# Minibinder design review: a Rothia PqqD family protein

The target is a PqqD family protein from unclassified Rothia.

Target sequence: MLYSRHRASAFTLRSDVESTENFETDCLYIANLETSVISIIDGVGIAIWNLLEEPIEDIDLIAAVAQIFGETSEVVAEGTLTFLEHLQESGFVEIQ

Starting binder: SPFFNFYQPNVGEYPPIARFFAEQIVEALAAGEKKKAARVITASVEIAMSIENVKEREKFIKIVEEILKKRGLPEALEEFRKLVKENQ

Predicted starting complex, target first:
Amino acid sequence: MLYSRHRASAFTLRSDVESTENFETDCLYIANLETSVISIIDGVGIAIWNLLEEPIEDIDLIAAVAQIFGETSEVVAEGTLTFLEHLQESGFVEIQ
Amino acid sequence: SPFFNFYQPNVGEYPPIARFFAEQIVEALAAGEKKKAARVITASVEIAMSIENVKEREKFIKIVEEILKKRGLPEALEEFRKLVKENQ
């Protein structure tokens, strides 16, 4: 399935909207500006969100996540698809 | 799996979220997208009203107002204040 960011989605790194730099790792704030739903993403989820900058097939997204984290597609497939499902259910991504 | 964290904001995270939404209003207006700007203003009020703690809600509202004032957006500031008043 071909996934893309929802057209009403917006995002920012916490480091870009926080006045201090005293956090160990960064996170991503994402929002659907039509529904006012906000979520926080960290870790592998940030990489997945970055890979969604352009429309991408789920199989290609899984392969890219595997490559980035030095794993096989088999290791990351279920977790990646579960995360995409959560993003889609929350209104942050679309299936085209 | 330790790969995925997907969660909702807590109380301490509302100030950066106020800045995030205020910047989205600024960006929409700079792009000439008035309909989008109006929706983001409404979204900011909806989030503010969802904050149960009065002091944190007032802090969120003040941050949005200060950014809109600083960026010279009096029409957006007036609309935001109007919606806040209507929802209190």

All structures and binding effects here are computed predictions, not experimental measurements.

## Phe4Trp + Phe6Tyr

Both mutations sit in the binder's N-terminal loop. Phe4 contacts target Val44, Ile48 and Phe83, while Phe6 fills a pocket including target Ile41, His86 and Phe92. This candidate is predicted to impair binding. Both new side chains form hydrogen bonds, but Trp4 leaves Val44 and Ile48, and Tyr6 leaves Ile41 and His86. The bonds probably fail to repay the lost packing.

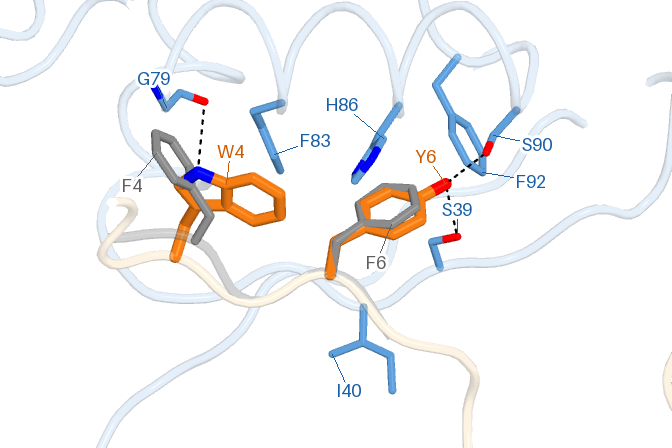
Phe4Trp and Phe6Tyr near target Ser39, Gly79 and Phe83, with old side chains gray, new ones orange and target residues blue. Throughout, dashed lines are the polar contacts of just the one model drawn; the text goes by what most predictions agree on, which may be fewer bonds.

## Phe3Leu + Phe20Val

Binder Phe3 touches target Val44 and pairs with its backbone. Phe20, in the binder's first helix, covers target Ala10, Phe11, Thr12, Tyr29 and Ala31. With these mutations, predicted recognition deteriorates sharply. No reliable pose emerges; valine may be too small for that broad patch, though Leu3 could contribute.

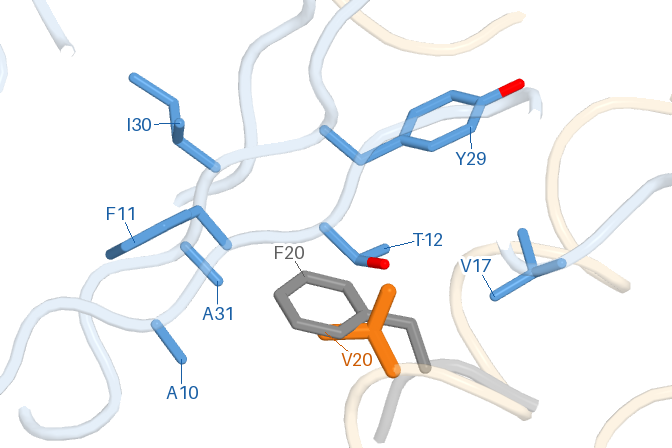
Phe20Val beside target Ala10, Phe11 and Tyr29.

## Phe6Met + Ala43Ile

Binder Phe6 occupies its pocket, while Ala43, in the second helix, grazes target Leu33 and Ser36. Modelled binding moves neither up nor down appreciably. Met6 retains most pocket contacts but loses target Phe83 and Ser90, and Ile43 rests against Leu33 and Ser36. The effects may be small or may cancel. The starting design remains the current lead.

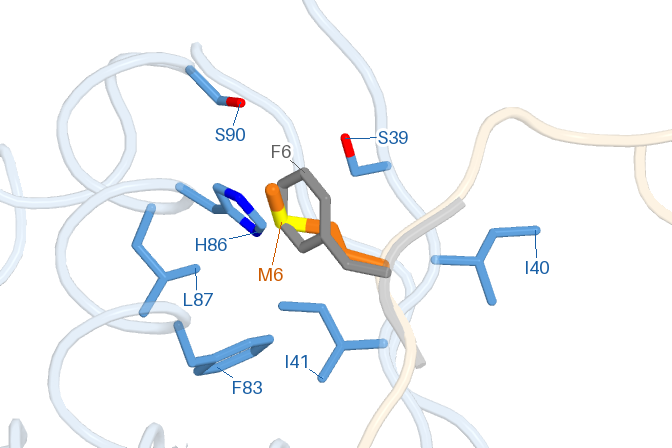
Phe6Met among target Ile41, Phe83 and His86.

## Phe6Met + Arg39Leu

The same pocket mutation now accompanies one at binder Arg39, which hydrogen-bonds from the second helix to the backbone of target Leu33 and Glu34. The variant shows far better predicted binding and becomes the current lead. Met6 keeps target Phe83 this time, while Leu39 only brushes Leu33 and Glu34. Flexible methionine may fit the pocket better, or removing arginine may spare the cost of partly burying a charge. Neither effect is isolated.

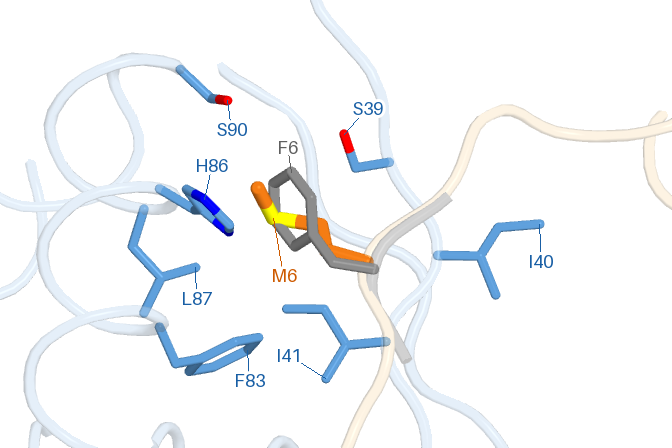
Phe6Met with target Ser39, Phe83 and Leu87.

## Pro2Ile + Phe20Tyr

Pro2 in the binder's loop has no stable target contact, and Phe20 covers the patch around target Ala10. The pair is predicted to impair binding severely, and the model cannot place the binder with confidence. The tyrosine hydroxyl may lack room or a partner, although losing proline could also loosen the loop.

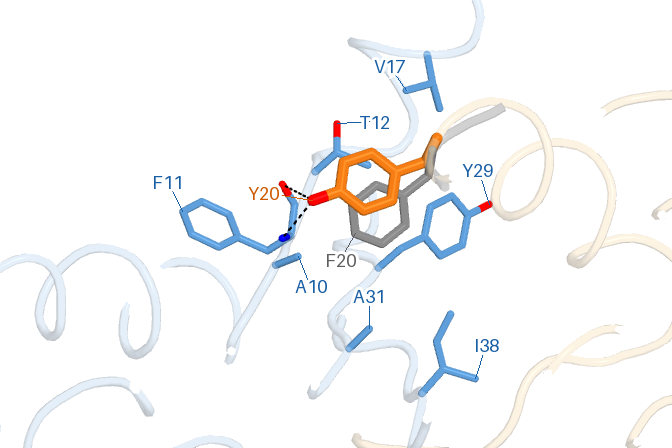
Phe20Tyr beside target Ala10, Thr12 and Tyr29.

## Phe3Ile + Ala43Leu

In the current lead, Phe3 touches target Val76 and Ala43 touches target Ser36. Should both be mutated, recognition is expected to deteriorate greatly. Ile3 keeps the backbone bond to target Val44 but loses Val76. Leu43 reaches target Leu33 as binder Val40 loses it, suggesting that extra bulk displaces existing packing.

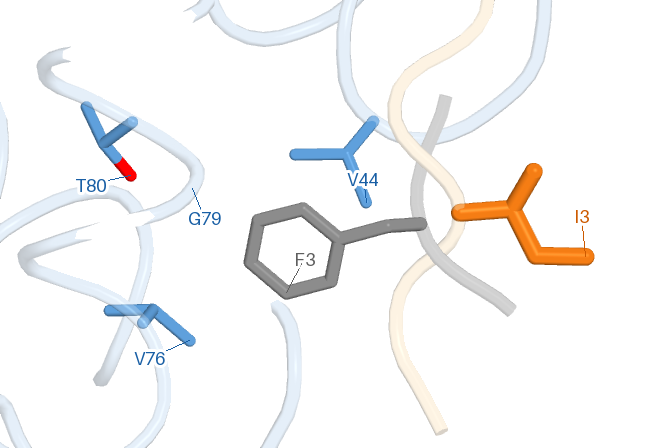
Phe3Ile near target Val44 and Val76.

## Glu13Tyr + Ile17Trp

On the binder's first helix, Glu13 contacts target Ile40, and Ile17 contacts target Tyr29 and Ile38. Per the model, binding moves downward. Tyr13 finds no steady partner. Trp17 spreads over more of the target's strands, but binder Met6 loses target Ser39 and Ile41, so the large ring may disturb the neighboring loop.

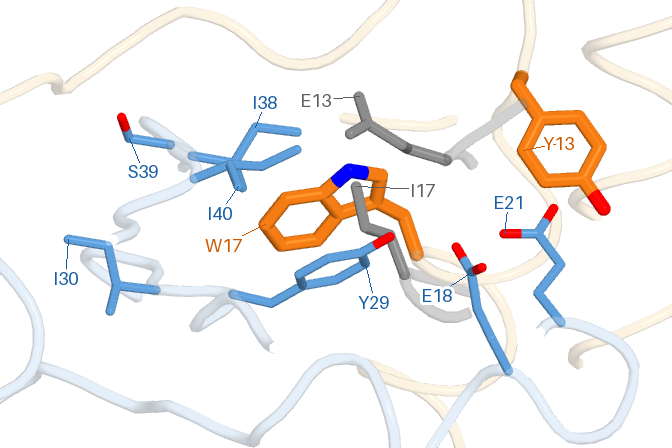
Glu13Tyr and Ile17Trp near target Tyr29, Ile38 and Ile40.

## Tyr7Arg + Ala43Met

Tyr7 in the binder's loop lies against target Ile40 and pairs with its backbone; binder Ala43 meets target Ser36. This variant shows poorer predicted binding. Arg7 preserves both Ile40 interactions, and Met43 adds target Leu33. The contacts do not explain the decline.

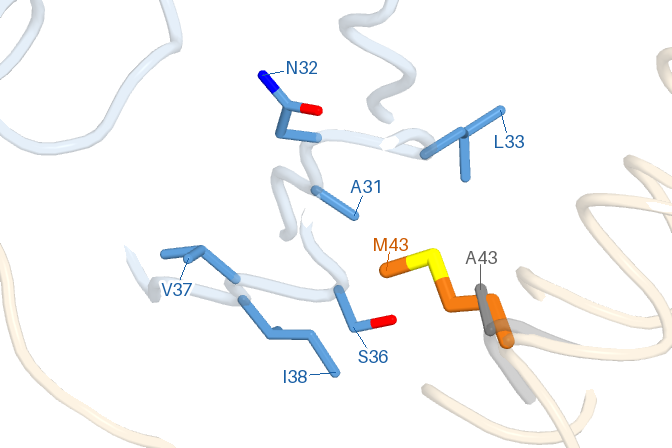
Ala43Met beside target Leu33 and Ser36.

## Phe20Val + Ala43Leu

This candidate shrinks binder Phe20, which spans target Ala10 and Tyr29, and enlarges binder Ala43 beside target Ser36. It is predicted to impair binding heavily. No dependable complex results, as with the earlier Val20 candidate. That repetition points toward poor coverage of the patch, though Leu43 is also suspect.

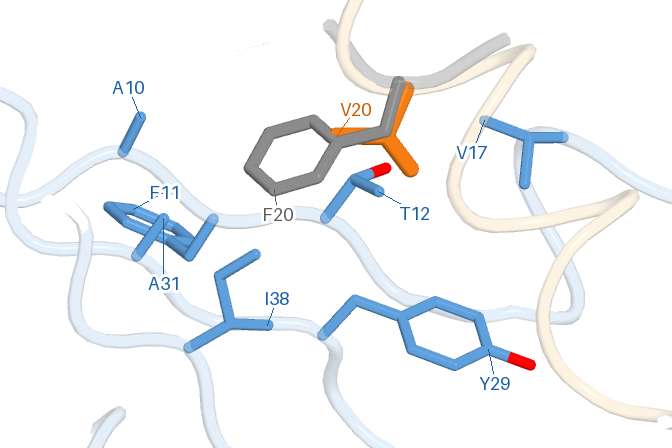
Phe20Val with target Phe11, Tyr29 and Ala31.

## Phe3His + Glu46Lys

Binder Phe3 touches target Val76, and Glu46, on the second helix, hydrogen-bonds to target Ser36. With both mutations, predicted recognition continues essentially unaltered, and neither is kept. His3 retains the backbone bond to target Val44 but loses Val76, while Lys46 touches Ser36 without bonding. Both lost interactions seem dispensable, although a new hydrogen bond from binder Gln8 to target Ser39 may compensate.

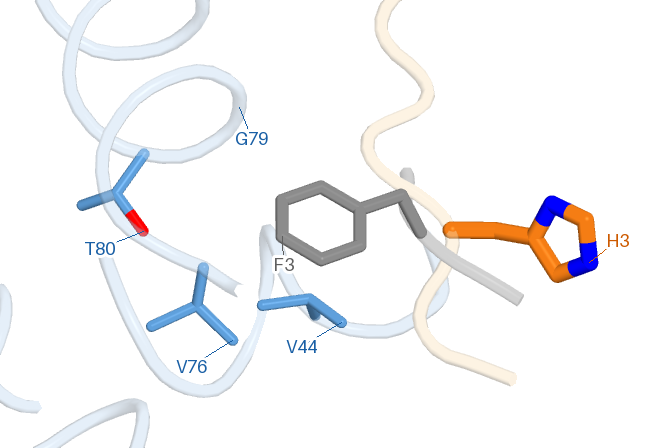
Phe3His near target Val44 and Val76.

## Tyr7Leu + Arg19Tyr

Binder Tyr7 pairs with target Ile40, and Arg19, on the first helix, hydrogen-bonds to the backbone of target Val17. Computed binding falls far below the current lead's. The loop slips by one residue: Leu7 enters Met6's pocket, binder Gln8 takes over the Ile40 pairing, and binder Phe4 loses target Val44, Ile48 and Phe83. Tyr19 merely skims Val17. The slip is a plausible cause, with leucine competing for the hydrophobic pocket.

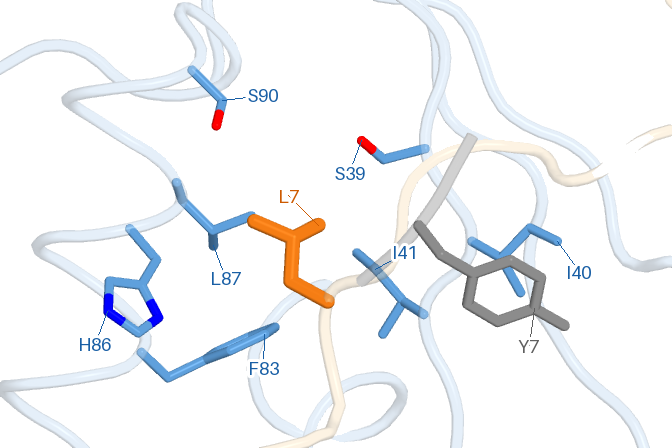
Tyr7Leu near target Ile40, Ile41 and Phe83, with the old binder laid onto the new pose.

## Phe3Val + Phe20Met

Two binder rings are replaced: Phe3 beside target Val76, and Phe20 over the target's Ala10 patch. The variant shows roughly unchanged predicted binding and is not carried forward. Val3 keeps only its backbone bond, as Ile3 did, which casts more suspicion on Leu43 in that earlier candidate. Met20 retains all of phenylalanine's partners except target Ala31, probably because it is longer than valine and lacks tyrosine's hydroxyl.

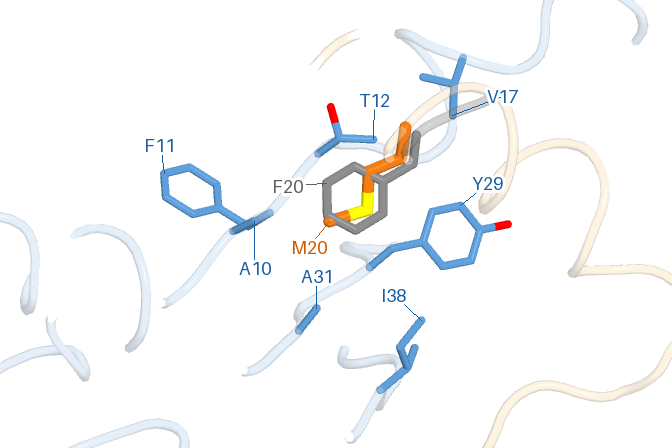
Phe20Met beside target Ala10, Phe11 and Tyr29.

## Phe3His + Tyr7Arg

Binder Phe3 and Tyr7 pair with the backbones of target Val44 and Ile40, respectively. Together the mutations are predicted to improve binding, and this candidate becomes the current lead. Both pairings persist, His3 hydrogen-bonds to target Asp42 and touches Gly43, and binder Pro2 reaches target Glu71. A polar ring plausibly suits the acidic Asp42, but neither mutation brought a gain with its earlier partner, so the benefit may require both.

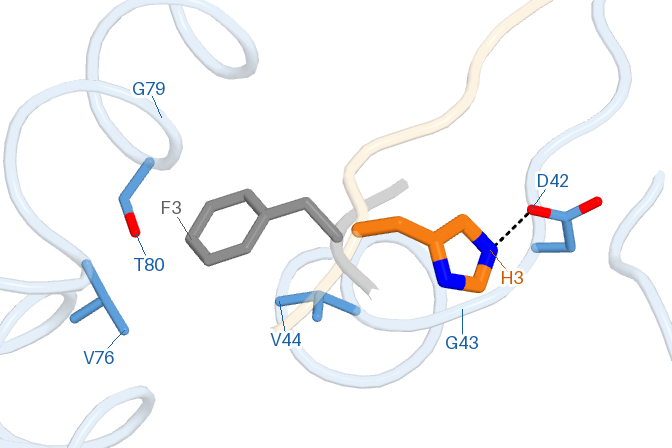
Phe3His near target Asp42, Gly43 and Val44.

## His3Phe + Met6Phe

Phenylalanine returns at binder His3, which bonds to target Asp42, and at Met6 in the pocket. With these reversions, modelled recognition deteriorates. Phe6 adds target Leu87 and Ser90, but Phe3 loses the hydrogen bonds to target Asp42 and Val44. Wider pocket contact apparently does not offset a less firmly attached loop.

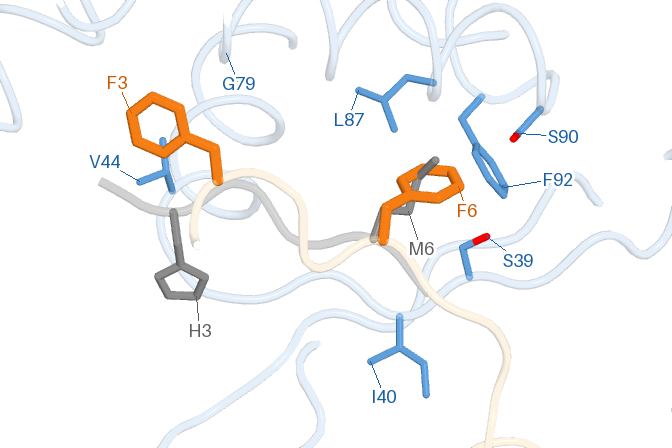
His3Phe and Met6Phe with target Val44, Leu87 and Phe92.

## Asn5Phe + Arg7Phe

In the binder's loop, Asn5 hydrogen-bonds to target Asp42, and Arg7 pairs with target Ile40. Per the model, binding drops steeply. The loop slips again: Phe7 enters the pocket, Phe5 meets target Phe83, and binder Phe4 loses target Ile48, Thr80 and Phe83. Alternating nonpolar and polar side chains probably help hold this segment in register.

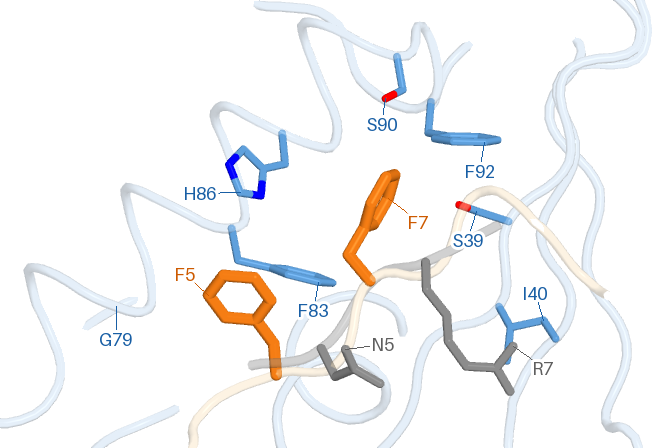
Asn5Phe and Arg7Phe near target Ser39, Phe83 and Phe92.

## Arg7Ala + Gln24Glu

Binder Arg7 lies against target Ile40, and Gln24, on the first helix, touches target Ala10. The variant shows much poorer predicted binding, with no trustworthy pose. Alanine may give up useful packing, and glutamate may put charge against a nonpolar surface; the two cannot be separated.

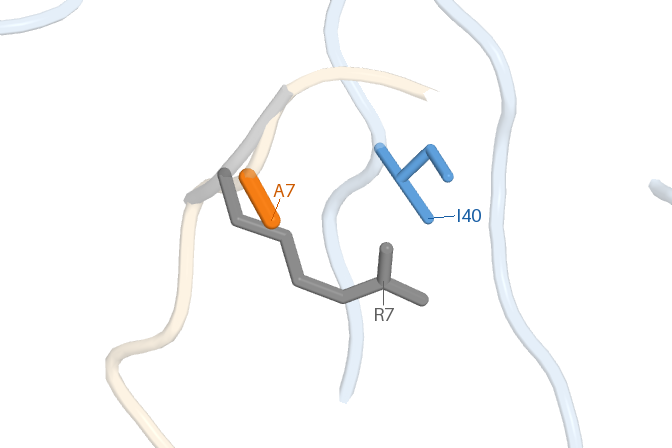
Arg7Ala beside target Ile40.

## Pro16Gly + Gln24Met

On the binder's first helix, Pro16 contacts target Val17 and Tyr29, and Gln24 contacts target Ala10. The pair is predicted to improve binding and is carried forward. Gly16 makes only glancing contact, Met24 adds target Leu33, and binder Glu13 forms a salt bridge with target Arg14. Binder Phe21 and Ile47 lose target Ile38. Methionine may suit the nonpolar surface while glycine lets the helix resettle, but neither can be credited alone.

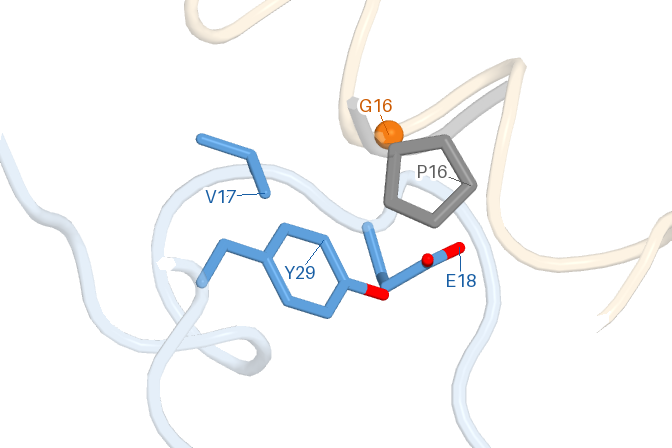
Pro16Gly near target Val17, Glu18 and Tyr29.

## Phe3His + Phe6Met + Tyr7Arg + Pro16Gly + Gln24Met + Arg39Leu

This last candidate is the best overall, with a confidently modelled interface and far better predicted binding than the start.

Final sequence: SPHFNMRQPNVGEYPGIARFFAEMIVEALAAGEKKKAALVITASVEIAMSIENVKEREKFIKIVEEILKKRGLPEALEEFRKLVKENQ

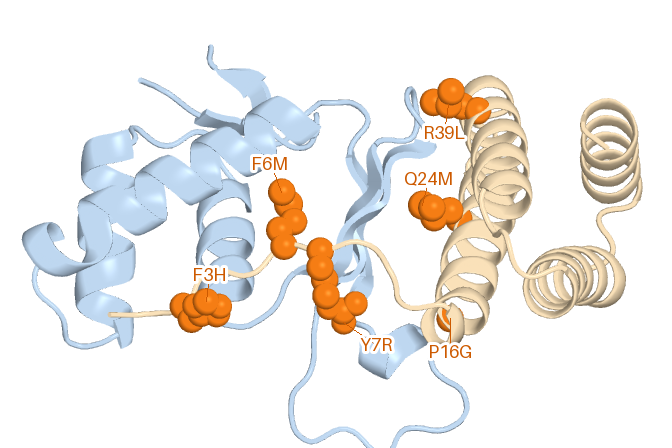
The final complex, with the target pale blue, the binder pale orange and side chains that differ from the start as orange spheres.

The predictions favor a binder loop with two hydrophobic anchors: Phe4 against target Val44, Ile48 and Phe83, and Met6 among target Ile41, His86 and Phe92. Binder Asn5 and Arg7 hold target Asp42 and Ile40, although Arg7 sits near the like charge of target Arg14. His3 is favored alongside Arg7, but its contacts do not persist in the final model.

On the binder's helices, the predictions favor Ile17 against target Tyr29 and Ile38, phenylalanine or methionine at position 20, and acidic Glu13 near target Arg14. The best design also has a small residue at 16 and surrounds target Leu33 with nonpolar Phe21, Met24, Leu39 and Val40.

Because mutations come in pairs, the cautions are inferences. The predictions disfavor Trp4 with Tyr6, hydrophobic replacements at 5 or 7 that can shift the loop, Ala7 with Glu24, Tyr13 with Trp17, and valine or tyrosine at 20. Position 43 is best left small, since no candidate that enlarges it improves predicted binding.